A tryptophan sits on one helix of our target, a Fis family transcriptional regulator from Alteromonadaceae, offering a broad aromatic face amid small nonpolar side chains and many acidic ones. What should an antibody bring to such a surface?

The target sequence is: MSEKKLIEALTAVCEWAKSESVGFEWLTHEGHWRRPEIIAVFKTEKQKSGALSTNWNQAFEHELDNVCSELKVHIKRVCYDSEQACSAQSNGNWERHLKRRAFH

Our starting antibody Fv is: VH: QVQLVQSGAEVKKPGASVKVSCKASGYTNKLYYMHWVRQAPGQGLEWMGRIYVVLGTPKYAPRLQDRVTMTRDTSTSTVYMELSSLRSEDTAVYYCARVVVRYTGLELYWGQGTTVTVSS VL: DVVMTQSPLSLPVTLGQPASISCKSSQSIVDKFGNTDLNWFQQRPGQSPRRLIYEVSRRDSGVPDRFSGSGSGTDFTLKISRVEAEDVGVYYCMQNLNNIWTFGQGTRLEIK

Predicted complex (target, then binder):
């Protein structure tokens, strides 16, 4: 198993999530690739809250789990965020924004 | 609109192999499982296995794992199921089926079925 | 390995009367997210299976509200509140834990 295959599969998950038109913009993974933390980013806080209230995140997490289990990758957790929150809290600097999440 | 179109009926002799195709249309994303289910005459539904299309990784029912192979061709959106060392009890209708994940729920699609007859 | 056991296997019913089909799993089928993907299928004579119920109790699109599913843990039930002539066929429960499907043996519903 390789990190390259994980990135290819997560790209497919990202494309699917964008195609669902729920305000999903992009995702990334942090930490060791065999035990990653997944950060899922929506455009706005309202879109994020709407997706969570309809349990869309369960479908997203299910697809992530499918990909990762086939690759013997064990997701540490999935976190949800937005471009709007990053803009308001971290002046649009995602490196700083994600660093703050690590100390939560 | 998702449609699953399977290859045509087959008549085989014992000991031969059969390869059934299932072509998907109306969905361009590769993030799904294709399942195969068979039904012998007058019998219930038997899950044969599935393939995860994005990775090409199969999982087979233990009863069949020594004789079944599932593959995909992403360029033609086609999944294949091959069953070897055919026996008369393999006479059945073979279905492909898949789940499409939507924000509104899960959609399930079945192929029309492929009749495979194994006789001498 | 999960085994799904249906009862009864044959169910003669008078038109307009209720029907009930039981499905029991040999072990818990709850996934790591707390979901129970227990499904009910209808197969009319000469047709491909059609899903009626998913996630224990959710009706699939276009399924009449006379069909309902319930249950938890290892015990599940499909109910038809008023059987109609078009309900003739075989009904299967199916579990989908870890993308592995297991069907019950089927219940043949007939109008007597």
């Amino acid at each position: 198993m390789s990190e390259k295959k994980l990135i290819e599969a997560l790209t497919a998950v990202c494309e699917w999530a964008k195609s669902e038109s729920v305000g999903f913009e992009w995702l990334t993974h942090e930490g060791h690739w065999r035990r990653p933390e997944i950060i899922a980013v929506f455009k706005t806080e309202k879109q994020k809250s709407g997706a969570l209230s309809t349990n869309w995140n369960q479908a997203f997490e299910h697809e992530l789990d499918n990909v990762c289990s086939e690759l013997k990758v064990h997701i540490k957790r999935v976190c949800y965020d937005s471009e709007q929150a990053c803009s308001a809290q971290s002046n649009g600097n995602w490196e700083r924004h994600l660093k703050r999440r690590a100390f939560h | 609109q998702v449609q699953l179109v399977q290859s045509g009926a087959e008549v085989k002799k014992p000991g031969a192999s059969v390869k059934v195709s299932c072509k998907a249309s109306g969905y361009t994303n590769k993030l799904y499982y294709m399942h195969w289910v068979r039904q012998a005459p007058g019998q219930g539904l038997e899950w044969m296995g599935r393939i995860y299309v994005v990775l090409g990784t199969p999982k087979y029912a233990p009863r069949l794992q020594d004789r079944v192979t599932m593959t995909r061709d992403t360029s033609t959106s086609t999944v294949y199921m091959e069953l070897s060392s055919l026996r008369s009890e393999d006479t059945a209708v073979y279905y492909c089926a898949r789940v499409v994940v939507r924000y509104t729920g899960l959609e399930l699609y079945w192929g029309q079925g492929t009749t495979v007859t194994v006789s001498s | 390995d999960v085994v799904m056991t249906q009862s009864p296997l044959s169910l003669p019913v008078t038109l307009g009367q209720p029907a009930s089909i039981s499905c029991k799993s040999s072990q818990s089928i709850v996934d790591k997210f707390g979901n129970t993907d227990l499904n009910w299928f209808q197969q009319r004579p000469g047709q491909s299976p059609r899903r009626l119920i998913y996630e224990v109790s959710r009706r699939d699109s276009g399924v009449p509200d006379r069909f309902s599913g319930s249950g938890s843990g290892t015990d599940f039930t499909l109910k038809i509140s008023r059987v109609e002539a078009e309900d003739v066929g075989v009904y299967y429960c199916m579990q989908n834990l870890n993308n592995i499907w297991t069907f019950g043996q089927g219940t043949r519903l007939e109008i007597k």

Binder residues carry HC for the heavy chain or LC for the light chain, and residues without either belong to the target. Numbering runs sequentially along each chain, not by an antibody scheme. Every structure and binding effect here is predicted, and none is measured.

How does predicted binding shift, if at all, with LC N99F? It shifts sharply downward. In CDR-L3, the asparagine hydrogen-bonds to the target's N66, and with phenylalanine there the complex cannot be modelled reliably. The ring is bulkier and cannot replace an amide's hydrogen bond, either of which could explain the loss. The asparagine stays.

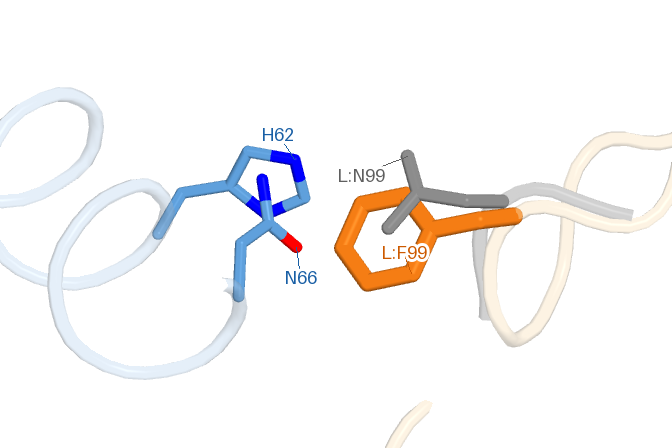
LC N99F is laid onto the earlier design's pose near H62 and N66, with the old side chain gray, the new one orange and target residues blue. The close-ups each come from a single predicted structure, whose polar contacts are dashed; the discussion ignores those that don't recur across predictions.

Does the HC Y33E variant retain less predicted affinity than the starting design? Yes, far less. This CDR-H1 tyrosine rests against N66 and hydrogen-bonds to E70, whereas the variant finds no dependable placement. Glutamate removes the ring and would bring a negative charge toward E70, plausibly turning attraction into repulsion.

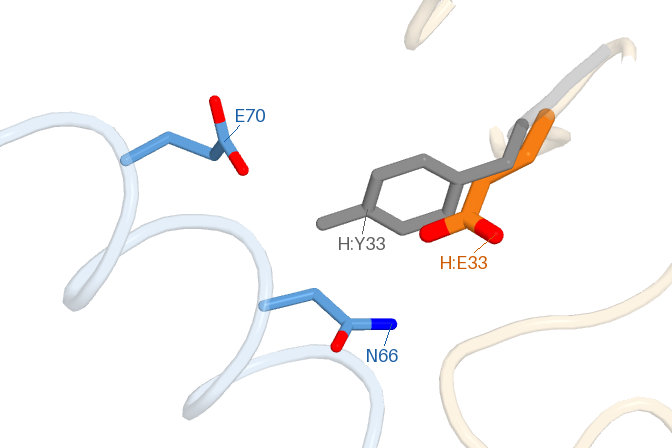
HC Y33E is overlaid on the earlier pose beside the target's N66 and E70.

Does HC R50T give this binder better modelled affinity? No, much poorer affinity. The arginine, in CDR-H2, forms a salt bridge with E70. Threonine is neutral and much shorter, so it probably cannot serve that carboxylate, and how the variant sits on the target becomes uncertain.

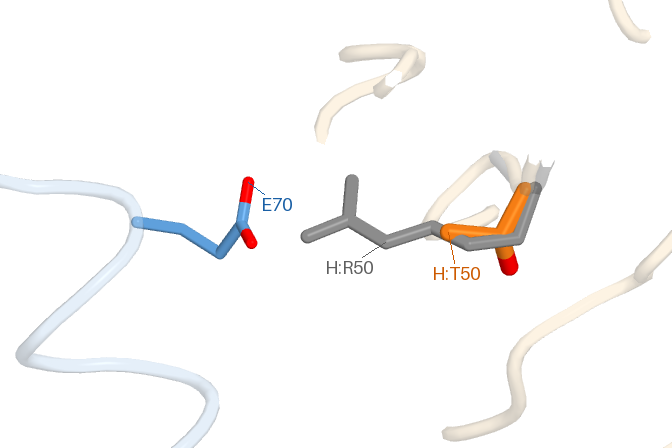
HC R50T is superimposed on the earlier pose with the target's E70.

Which way does predicted binding move with HC Y33I? It moves a long way down. The tyrosine's contacts with N66 and E70 again give way to an unresolved binding mode. Since isoleucine is uncharged, repulsion cannot explain both replacements here. Their shared loss of the ring and its hydroxyl is a likelier cause.

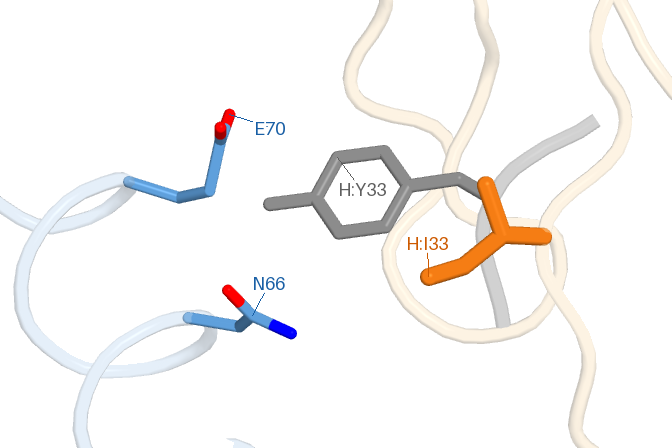
HC Y33I is placed on the earlier pose next to the target's N66 and E70.

Is HC Y103F expected to retain less affinity than the starting design? Yes, a great deal less. This CDR-H3 tyrosine leans on W56 while its backbone hydrogen-bonds to E20. Phenylalanine lacks only the hydroxyl and could in principle do both, yet no trustworthy complex emerges. The contacts do not explain this result, and the starting design still leads.

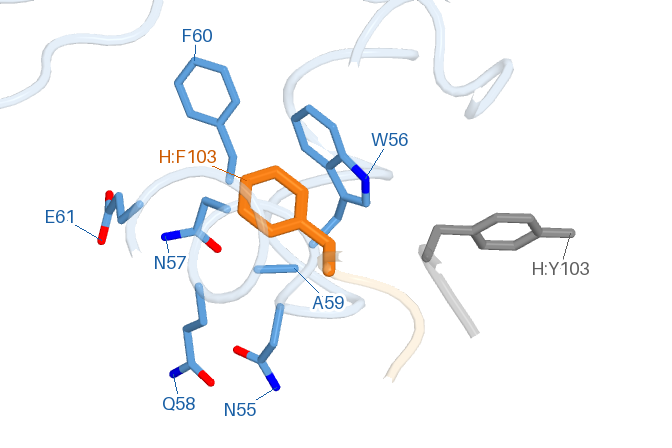
HC Y103F is laid onto the earlier pose alongside target residues N55 through E61.

Does HC T57I give better predicted affinity? Yes, and it becomes the best design so far. In CDR-H2, the threonine hydrogen-bonds to E70, while the isoleucine only grazes that residue. Elsewhere, HC V54 gains contact with A9. Perhaps the loop settles so that nonpolar packing outweighs the lost bond, which may be worth little if water can supply another. We carry HC I57 forward.

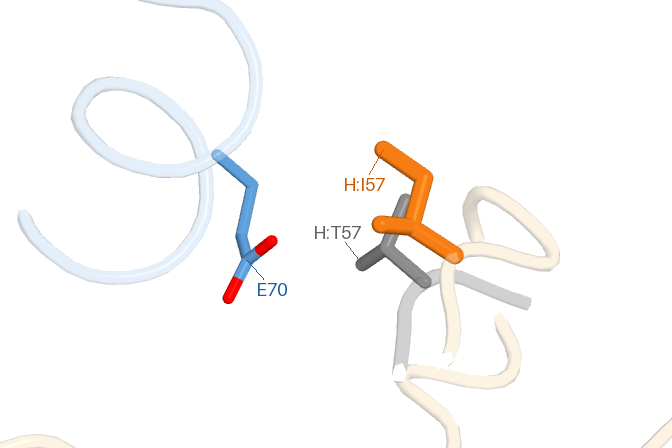
HC T57I appears beside the target's E70.

What happens to computed binding when we add LC K32A? It falls steeply. The CDR-L1 lysine lies against D65 and forms a salt bridge with it, and the alanine variant has no convincing placement. Cutting back to a methyl group removes both reach and charge, so we cannot tell which matters more.

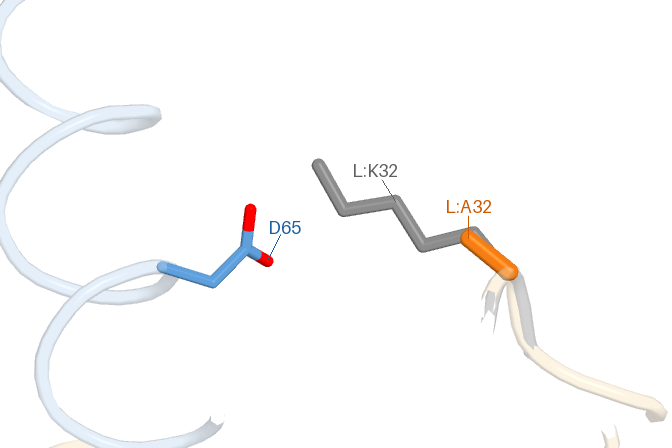
LC K32A is overlaid on the earlier pose near the target's D65.

Does HC Y103G retain less predicted affinity than the best design so far? No, it holds more, and the glycine is carried forward. The packing against W56 disappears, but the backbone hydrogen bond to E20 survives, needing no side chain. Glycine may let CDR-H3 adopt a shape that neither aromatic residue allows. That still leaves the gap between tyrosine and phenylalanine unexplained, and reminds us that a conservative replacement can be a poor guide to a drastic one.

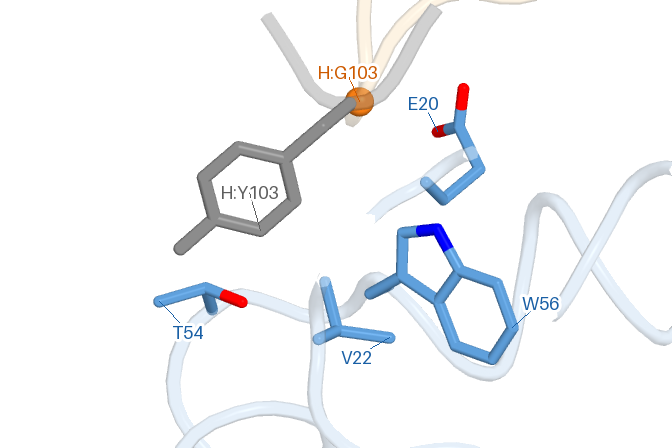
HC Y103G is shown with the target's E20, V22, T54 and W56.

Does HC R102K improve modelled affinity? No, it is about equal, so the arginine stays. Although this CDR-H3 residue forms a salt bridge with E20 in the starting design, by now it only brushes E20, and lysine does the same. Exchanging positive side chains at so light a contact would reasonably change little.

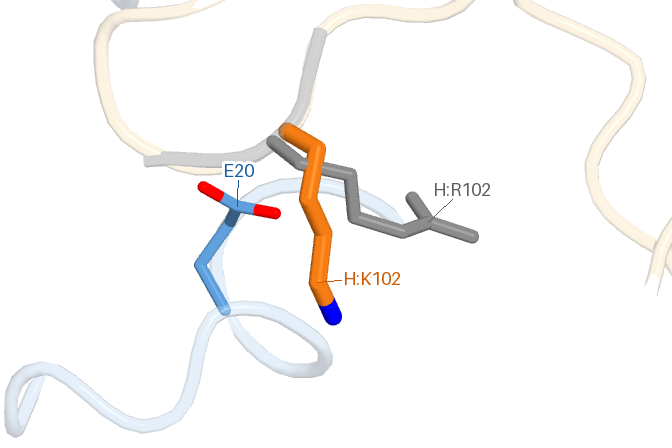
HC R102K is drawn with the target's E20.

Can you tell how predicted binding shifts with LC F33H? It hardly shifts, and the phenylalanine is kept. That CDR-L1 ring lies against H62 and D65, whereas histidine hydrogen-bonds to D65. HC Y33 gains packing against E70, but HC V54 loses A9, and LC K32 loses both its packing and its salt bridge with D65. The gains and losses appear to cancel, with histidine perhaps taking over the lysine's partner.

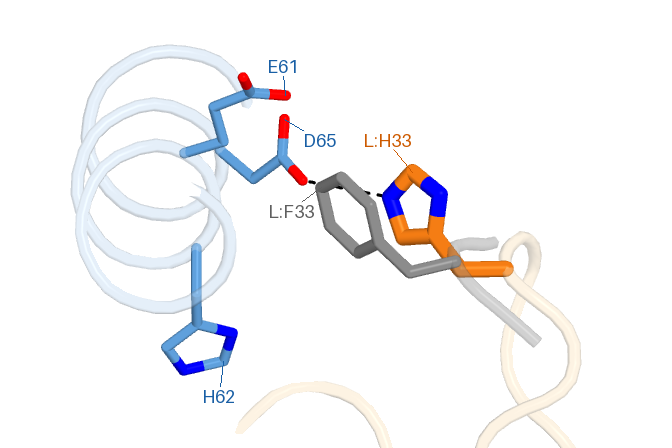
LC F33H appears with the target's E61, H62 and D65.

Does the HC L31F variant retain less computed affinity? Yes, far less. This CDR-H1 leucine nestles among A12, V13, E63 and W16, the tryptophan we began with. With phenylalanine, the binder's position is no longer well defined. Both side chains are hydrophobic, so the likely difficulty is fitting a larger, flat ring where a branched chain sits.

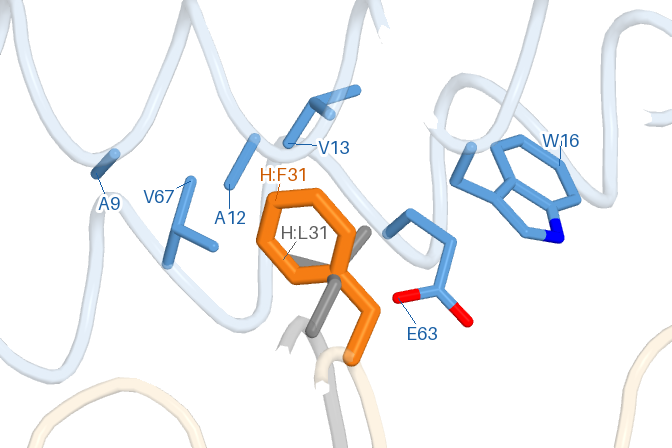
HC L31F is shown among the target's A9, A12, V13, W16, E63 and V67.

Does HC L31K give better predicted affinity than the best design so far? No, much poorer. The leucine's contacts again give way to an uncertain complex. Lysine might seem a partner for E63, but it would also put a charge beside A12, V13 and W16, where shedding water is probably costly. Together, these variants suggest that the patch selects for both shape and nonpolar character.

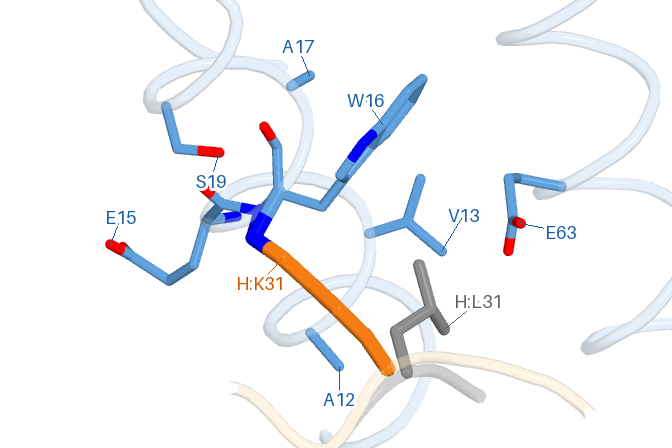
HC L31K is drawn with target residues including A12, V13, W16 and E63.

How does modelled binding respond to HC N29D? It stays about level, and the asparagine remains. This CDR-H1 residue only skims A12, E15 and W16, and aspartate makes no lasting contact with the target. There seems to be little to lose, and the new charge can presumably remain in water.

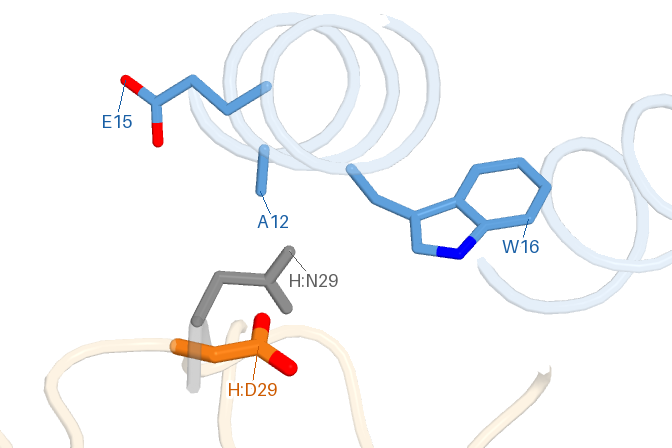
HC N29D appears near the target's A12, E15 and W16.

Is HC Y33L predicted to retain less affinity? Yes, much less. Where tyrosine meets N66 and bonds to E70, leucine has no consistent partner. Nearby, HC V54 trades A9 for A12, HC L31 loses A12, and HC L55 gains E70. Glutamate, isoleucine and leucine all fall short here, suggesting a need for tyrosine's combination of reach, flat surface and hydrogen-bond donor.

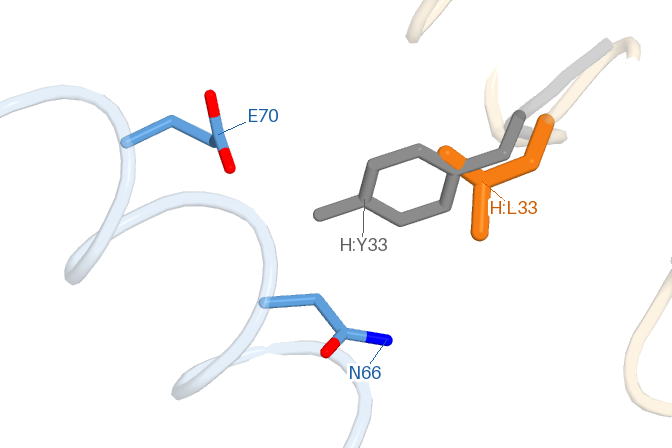
HC Y33L is shown beside the target's N66 and E70.

Does HC V54F bring better computed affinity? No, far poorer. The CDR-H2 valine rests on A9, while phenylalanine reaches both A9 and A12. HC L55 also gains contact with E70, but HC Y52 loses its packing against N66. The larger ring may push the loop out of its preferred seat, so touching more of the target need not mean fitting it better.

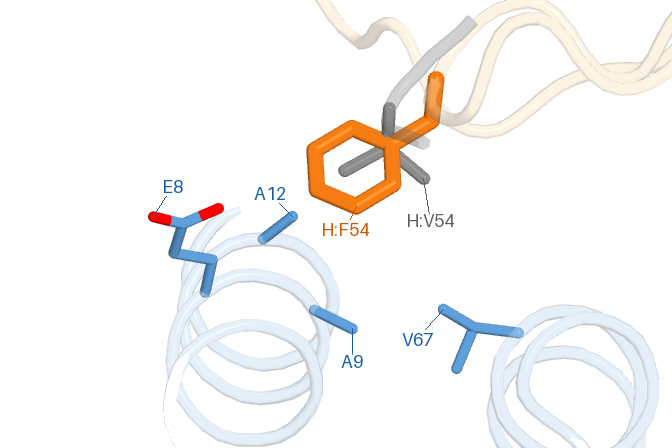
HC V54F is drawn with the target's E8, A9, A12 and V67.

Where does predicted binding go with HC L55P? It drops a long way. This CDR-H2 leucine lies across A9 and L71, and the proline variant cannot be placed with any assurance. Proline has less reach and restricts the backbone, so it could spoil both the hydrophobic contact and the turn of the loop.

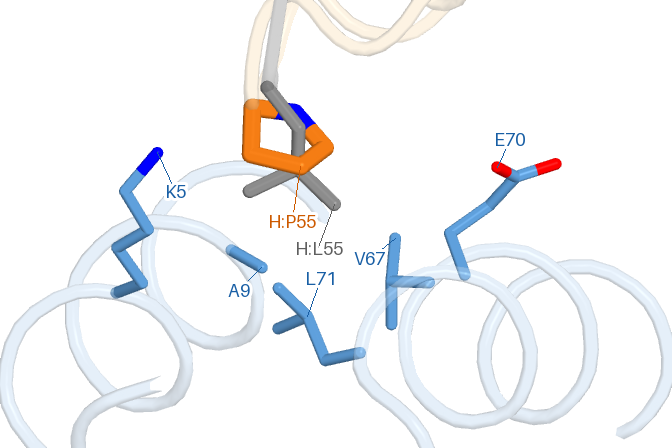
HC L55P appears among the target's K5, A9, V67, E70 and L71.

Does HC L55W retain less modelled affinity than the best design so far? Yes, by a wide margin. Leucine's fit against A9 and L71 is replaced by no clear arrangement. Tryptophan offers plenty of nonpolar surface, but probably too much bulk. Taken with proline, it points toward a medium-sized, flexible aliphatic side chain, and the leucine stays.

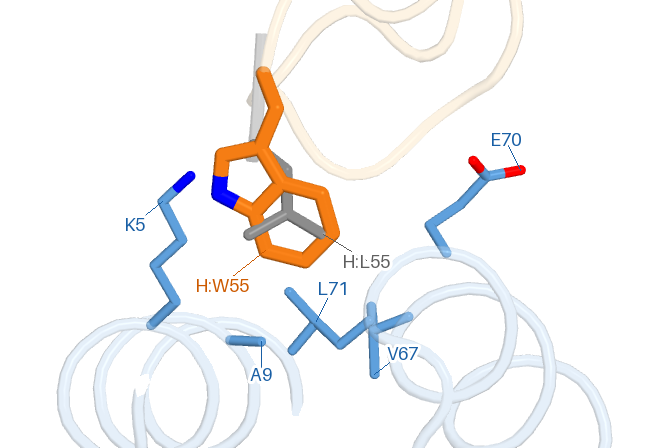
HC L55W is shown with the target's K5, A9, V67, E70 and L71.

Does HC V101R give this binder better predicted affinity? Yes, better affinity, and the replacement is kept. In CDR-H3, the valine lies against W16 and makes a backbone hydrogen bond to it. Arginine preserves both, extends along A59, H62 and E63, and forms a salt bridge with E63. Its hydrocarbon stem seems to do the valine's job while its charged tip finds an acidic partner.

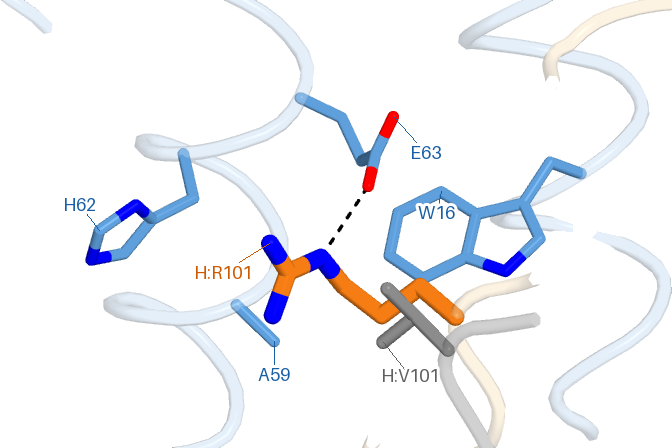
HC V101R is drawn with the target's W16, A59, H62 and E63.

The best design overall combines HC T57I, HC Y103G and HC V101R, and its predicted binding is far better than that of the start.

Its sequence is: VH: QVQLVQSGAEVKKPGASVKVSCKASGYTNKLYYMHWVRQAPGQGLEWMGRIYVVLGIPKYAPRLQDRVTMTRDTSTSTVYMELSSLRSEDTAVYYCARVVRRGTGLELYWGQGTTVTVSS VL: DVVMTQSPLSLPVTLGQPASISCKSSQSIVDKFGNTDLNWFQQRPGQSPRRLIYEVSRRDSGVPDRFSGSGSGTDFTLKISRVEAEDVGVYYCMQNLNNIWTFGQGTRLEIK

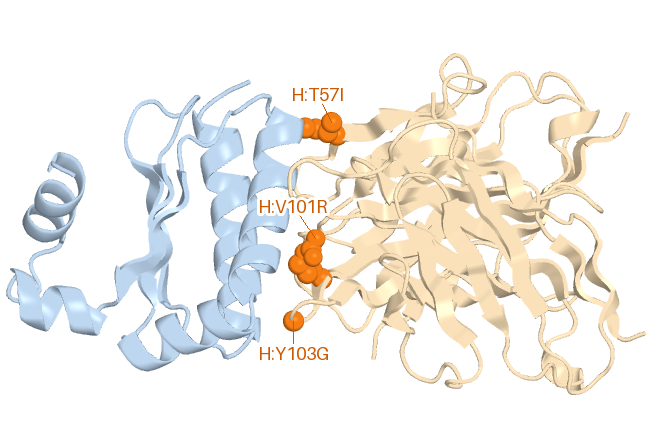
The whole final complex shows the target in pale blue and the binder in pale orange, with side chains that differ from the start as orange spheres.

So what does this target want from a binder? Around W16 and the neighbouring nonpolar surface, the predictions favor closely fitted aliphatic side chains: HC L31 against A12, V13 and W16, HC V54 on A9, and HC L55 reaching L71. For the acidic residues, they favor long, positive partners: HC R50 for E70, HC R101 for E63 and LC K32 for D65. Around N66 and E70, they favor tyrosine at HC 33 and a small hydrogen-bonding amide at LC 99. HC Y52 packs there too, although no variant tests it.

The predictions also prefer isoleucine to threonine at HC 57, and glycine to either aromatic residue at HC 103, where the backbone supplies the bond to E20. They tolerate similarly sized replacements at HC 29, HC 102 and LC 33. What they advise against is putting large rings at the aliphatic positions HC 31, HC 54 and HC 55, lysine at HC 31 or proline at HC 55, and stripping away the charge or hydrogen bonding of HC Y33, HC R50, LC K32 or LC N99.